# Nanobody mutations against the ribosomal silencing factor RsfS

The target is RsfS from unclassified Candidatus Margulisiibacteriota: MLKTEELIEIITNEAEALKANEIEVYDVSKQSNIVDYFIICSGTSNVHVESIANRISDKLREVHEKVSLDGTKSSKWIVIDVGPVMVHVMGVEERSKYNLEQIWKNSSIIYH

Starting nanobody, numbered sequentially along the chain: EVQLVESGGGLVQAGGSLRLSCVASGILSGFGLQAWYRQPPGNERDWVATILYGVANAADSVKGRFTVSRDNAKNTLYLQMNSLEPEDTATYYCWDMGAEIWGQGTLVTVSS

In silico complex, binder last:
């Protein structure tokens, strides 16, 4: 199993490779007892959101990480569960609509 | 198929309290993102509060007065509403990300 820092690096690199928008990593370990890191990024279309999420999950499975995906039926919002790390890949409109970052407003942003 | 059923609404005088419940009839995703929204008469549906990964946040207009919580054993989302004001009059809806569904709503009326 990879260290958390290595997971974050893989996730952010794959998201950048697919031109995901506004990639942010939050250290939420002081606020949540369920996850340590919350990663969020955006795609410009449902297909783009799906591509980002699939690229990330495929890469993590290649390095033998246990990965679970869930999301909306429309693929406007996909969640990737990587144990201590949760990745949210959202359409630009969905991200604005739900403003999930506000939950973590007291957390440290460690990637911008 | 999953359904969300809200309950606990009613008529209450200003300054009073109500606790709303949202019971899911089925298996929801393990990611736990659920929210409360409200629709005042003649207005659009507004975000009230979200719970994600055990951490809750609420809209500024209700912060300090409303508290969202979840009982996973009962598959139930709660909204504790204190210090109610006439402006809180609305139909309250719960929403679940995984199922992309809304409940049918429960009416809260706050009289002066």

All structures and binding effects here are computational predictions, not experimental measurements.

## V55T and E100N

With V55T and E100N, the complex is predicted to form less readily than with the starting design, which remains the template. The binder's V55 (CDR2) packs against target Q31, S32, I103 and W104, while its E100 (CDR3) touches target T72 and hydrogen bonds to the K73 backbone. The variant has no reliable pose. Threonine adds polarity beside greasy residues and asparagine shortens the reach, so either could be responsible.

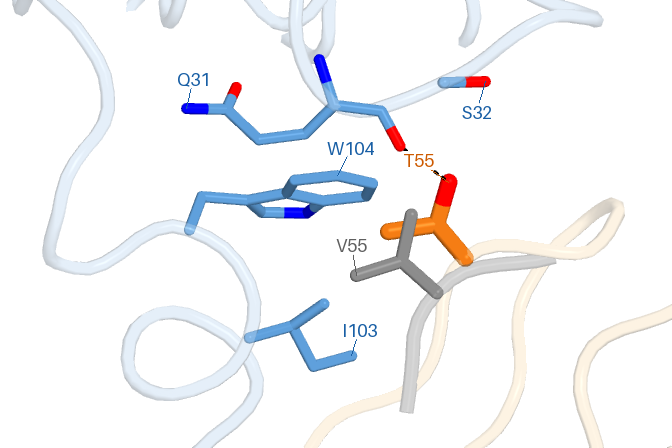
V55T beside target Q31, S32, I103 and W104, with the old side chain gray, the new one orange and target residues blue. Throughout, dashed lines are the polar contacts of just the one model drawn; the text counts only contacts that most of the models share.

## G30S and N57D

G30S with N57D may make the binder more potent than the template. In CDR1, G30 has no stable contact, whereas S30 makes a backbone hydrogen bond to target D70. In CDR2, D57 keeps the packing on target I103 but loses the hydrogen bond to the Q102 backbone. Its negative charge may suit the target's nearby K105, though neither mutation is tested alone. Both carry forward.

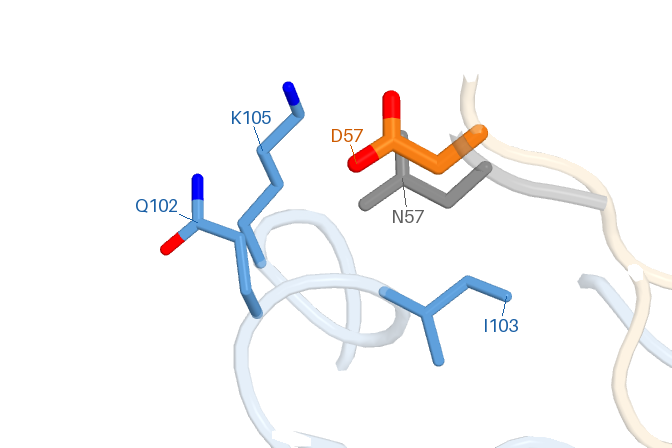
N57D with target Q102, I103 and K105.

## F31R and Y53W

Predicted affinity drops sharply following F31R and Y53W, so the template stands. The binder's F31 (CDR1) lies on target D70, G71, W77 and V79. Its Y53 (CDR2) nestles among target I34, V35, F38, M86 and W104, hydrogen bonding to H88 and, through the backbone, to S32. No dependable pose emerges. Arginine puts charge on a partly hydrophobic patch, and tryptophan may crowd the tyrosine site.

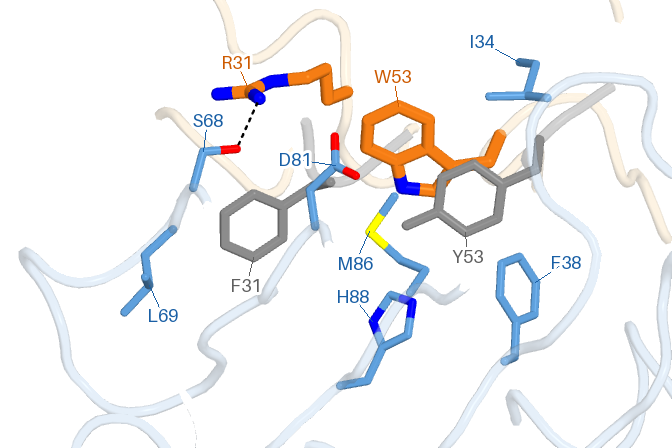
Y53W and F31R near target I34, F38, D81, M86 and H88.

## L33W and Y53L

L33W plus Y53L likely disfavors complex formation strongly, and both are dropped. The binder's L33 (CDR1) normally rests on target W77 and L100, but this variant cannot be placed with confidence. Tryptophan adds considerable bulk there, while leucine at 53 gives up the ring and the hydroxyl that can bond to target H88.

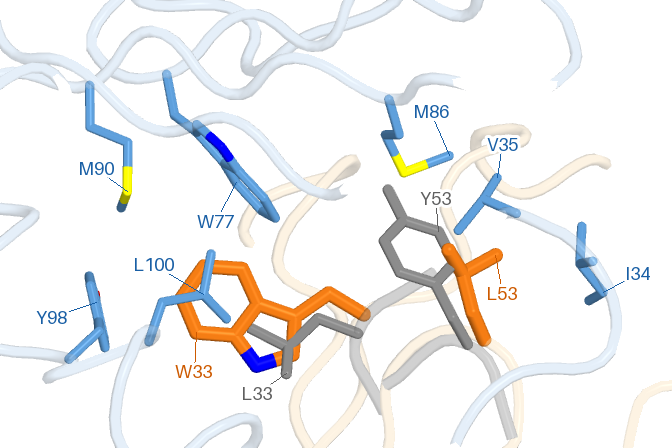
Y53L and L33W near target I34, V35, W77, M86, Y98 and L100.

## S30K and A56L

For predicted binding, S30K with A56L is detrimental, and the template is unchanged. K30 only grazes target D70, losing the backbone hydrogen bond despite the complementary charge. In CDR2, L56 finds no lasting partner where alanine brushed target I103. The binder's F31 also shifts off target G71 and W77 toward M86, suggesting that CDR1 is unsettled.

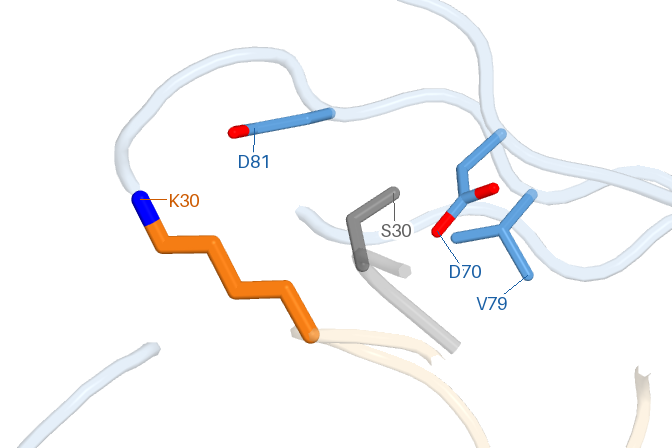
S30K with target D70, V79 and D81.

## F31M and L33H

Upon F31M and L33H, the modelled complex forms far less readily, so neither is kept. Both original side chains lean on target W77, and the variant yields no trustworthy pose. A flexible methionine or a polar histidine may be a poor match for that hydrophobic surface.

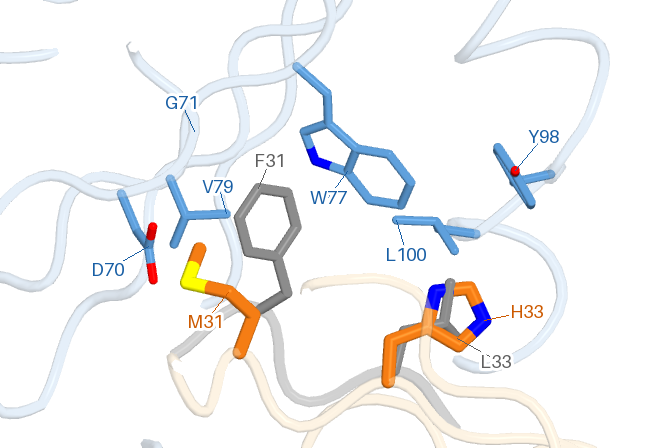
F31M and L33H, laid onto the earlier design's pose, near target G71, W77, V79 and L100.

## L33Y and L52Y

L33Y with L52Y may leave the binder less potent than the template, which stays. Y33 adds target Y98 to leucine's contacts. In CDR2, Y52 retains packing on target F38, I103 and W104, reaches L100 and hydrogen bonds to H88. Meanwhile, the binder's Y53 loses its own bond to H88 and its packing on V35 and F38. The neighboring tyrosines may be competing for one site.

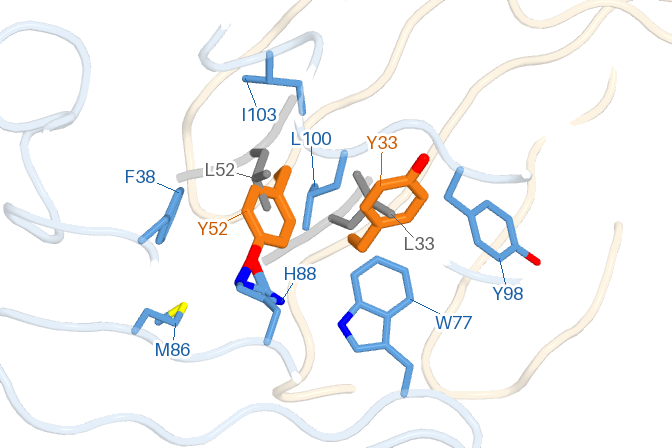
L52Y and L33Y among target F38, W77, H88, Y98, L100 and I103.

## L33V

Predicted affinity is roughly maintained following L33V, and the template keeps leucine. The shorter valine still touches target L100 but no longer reaches W77, so that particular leucine contact seems to contribute little.

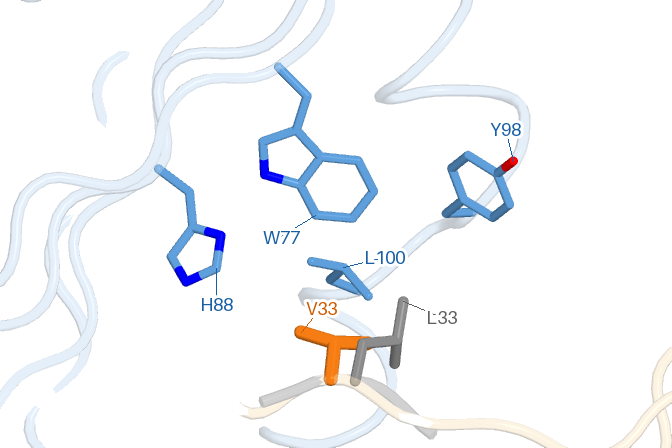
L33V with target W77, H88, Y98 and L100.

## L52F and Y53D

L52F with Y53D likely works strongly against complex formation and is not retained. No credible pose is found. Aspartate would put a charge in the hydrophobic site around target V35, F38 and M86, and phenylalanine adds bulk where the binder's L52 meets target I103 and W104.

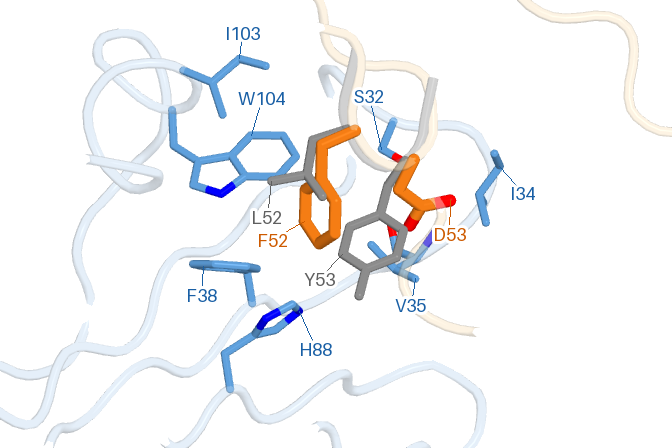
Y53D and L52F, laid onto the earlier design's pose, near target V35, F38, H88, I103 and W104.

## Y53F

As far as predicted binding goes, Y53F is highly detrimental, so tyrosine stays. Removing just the hydroxyl leaves the model without a convincing pose. This suggests that the hydrogen bond to target H88 is central, which also fits the results of the variants carrying tryptophan, leucine or aspartate here.

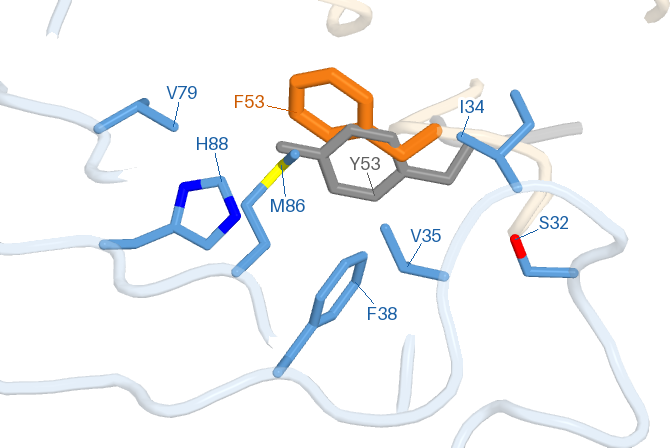
Y53F among target S32, I34, V35, F38, M86 and H88.

## S30N

Upon S30N, the complex is expected to form about as readily, and the template keeps serine. Asparagine trades the backbone hydrogen bond to target D70 for a hydrogen bond to S68 and packing on D81, apparently an even exchange.

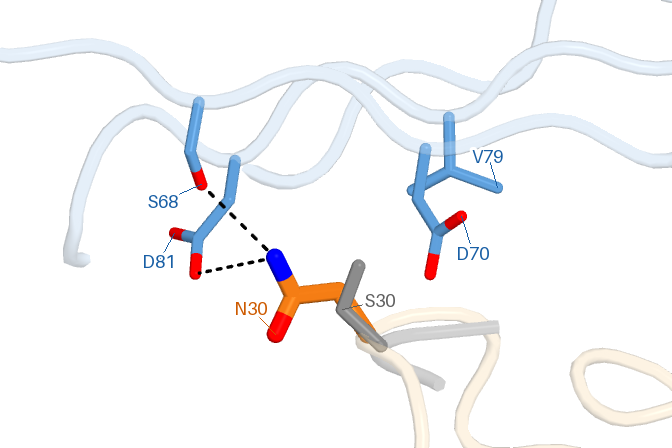
S30N with target S68, D70, V79 and D81.

## M97A

M97A may make the binder more potent than the template. In CDR3, methionine touches target W77 and Y98, while alanine touches only W77. Elsewhere, the binder's S29 now packs on target D70, S30 gains a hydrogen bond to D70, and E100 bonds to the K73 backbone. A smaller side chain plausibly lets the surrounding loops settle against the target. A97 joins the template.

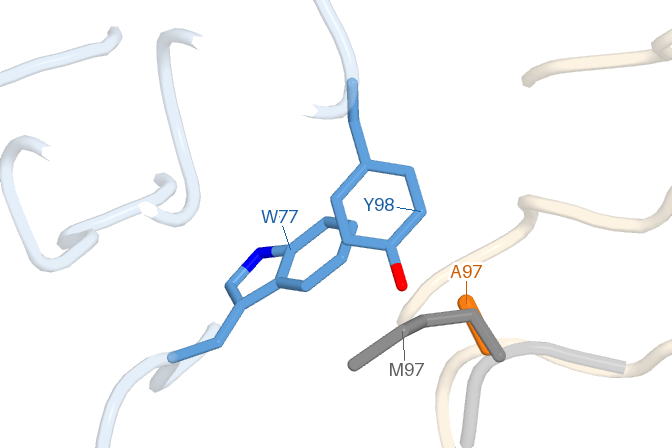
M97A with target W77 and Y98.

## F31I and L33Y

Predicted affinity rises substantially following F31I and L33Y, and both enter the template. I31 keeps target G71, W77 and V79 but releases D70 and T72. Y33 extends from target W77 and L100 to Y98, which now also touches the binder's A97 and hydrogen bonds to its W95 (CDR3) instead of packing against it. The extra S30 bond to target D70 and the D57 packing on target I103 disappear.

A compact residue at 31 and a ring at 33 may fit this hydrophobic surface better, but the credit cannot be divided. L33Y fared differently alongside L52Y, so context appears to matter.

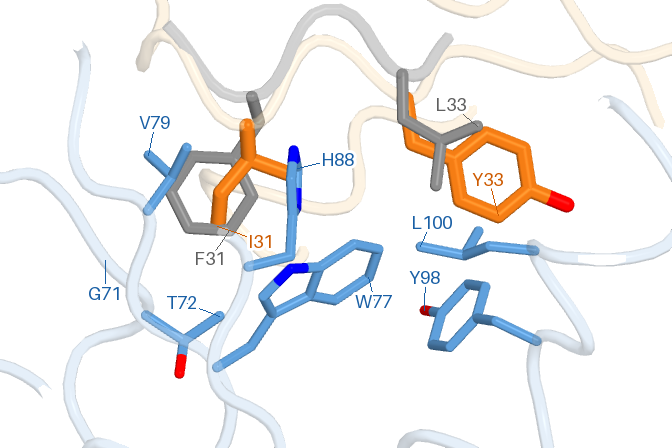
F31I and L33Y among target G71, W77, V79, Y98 and L100.

## S30G and Y33L

Reverting through S30G and Y33L likely disfavors complex formation heavily, so S30 and Y33 remain. G30 keeps the backbone bond to target D70, and L33 still meets target W77, Y98 and L100. The binder does lose S29 packing on target D70 and Y53 packing on target H88, but the contacts hardly explain so large an effect.

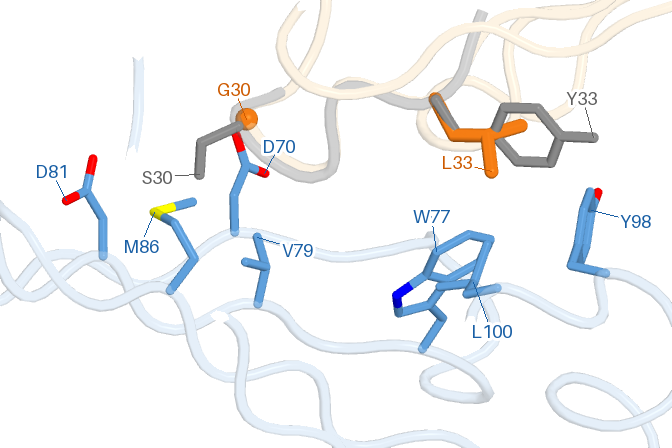
Y33L and S30G near target D70, W77, V79, Y98 and L100.

## T50S and L52I

For predicted binding, T50S with L52I is about neutral, and the template stands. In CDR2, S50 gives up a marginal touch on target I103, while I52 packs on I103 and W104 as leucine does, suggesting that either aliphatic shape fits. The binder's D57 loses a salt bridge to target K105 without an evident net cost.

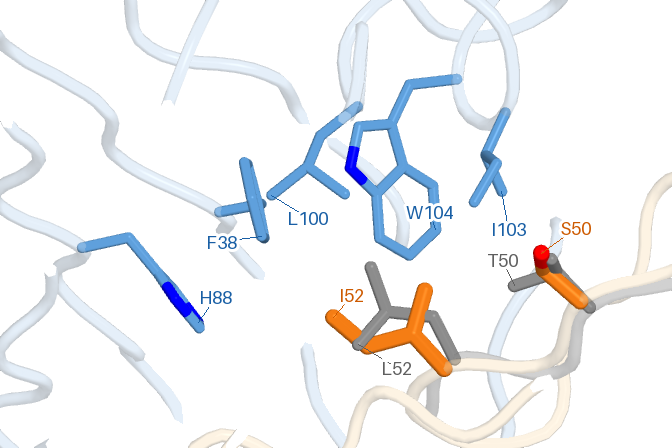
L52I and T50S near target F38, L100, I103 and W104.

## G54P

Upon G54P, the complex is predicted to form much less readily, so glycine stays. In CDR2, G54 only skims target I34, whereas proline presses on S32. The binder's Y53 loses its backbone bond to target S32 and its packing on V35, and L52 leaves target I103. Proline's constrained backbone probably distorts the loop that positions these residues.

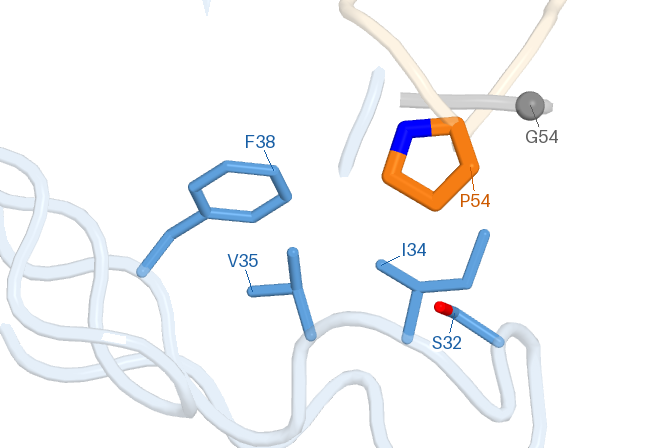
G54P with target S32, I34, V35 and F38.

## W95P and A97W

W95P with A97W may render the binder far less potent, and neither is adopted. P95 loses the hydrogen bond to target Y98. W97 spreads over target D70, G71, T72, W77 and V79, while the binder's I31 leaves G71 and W77 and its S30 loses the backbone bond to D70. The large ring seems to displace CDR1, although proline could also disturb CDR3.

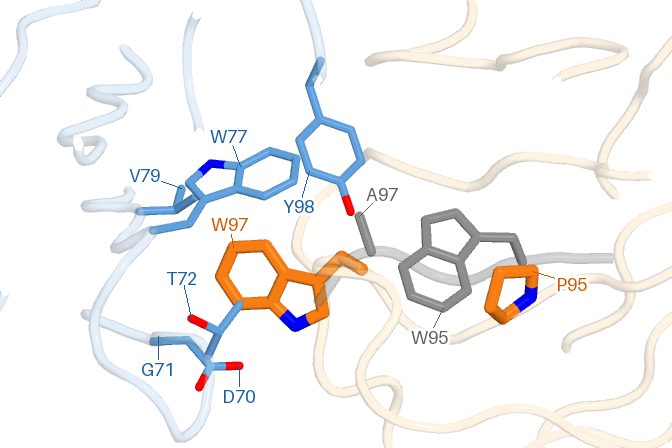
A97W and W95P near target D70, G71, T72, W77, V79 and Y98.

## What the predictions favor against RsfS

The best design carries G30S, F31I, L33Y, N57D and M97A. It is predicted to bind far better than the start, with a confidently modelled interface.

Its sequence is: EVQLVESGGGLVQAGGSLRLSCVASGILSSIGYQAWYRQPPGNERDWVATILYGVADAADSVKGRFTVSRDNAKNTLYLQMNSLEPEDTATYYCWDAGAEIWGQGTLVTVSS

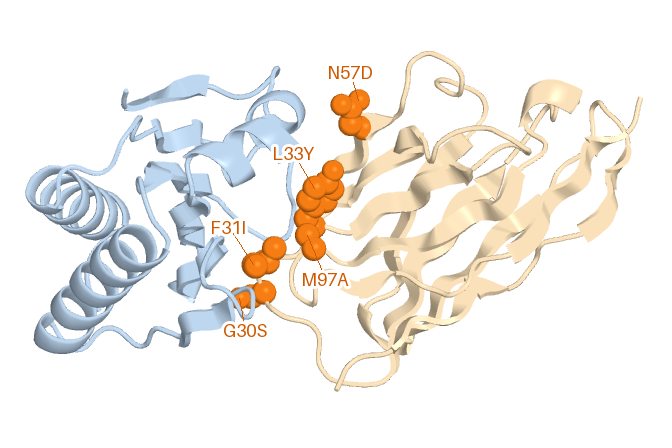
The whole final complex, with the target pale blue, the binder pale orange and side chains that differ from the start as orange spheres.

In CDR2, the predictions favor tyrosine at 53, with its ring among target V35, F38, M86 and W104 and its hydroxyl available to H88. Around it, they favor glycine at 54 and aliphatic side chains on target I103 and W104: leucine or isoleucine at 52, and valine at 55. D57 can pair with target K105, though that bridge appears dispensable.

For the target surface spanning W77, V79, Y98 and L100, they favor the binder's I31 and Y33 together, a small residue at 97, and W95 hydrogen bonding to Y98. A small polar residue at 30 suits the target's edge around D70.

They argue against replacing Y53 or putting proline at 54. With less certainty, since these mutations came in pairs, they also discourage charge at 31, lysine at 30, and large rings at 52 or 97 that may displace the binder's own neighboring residues.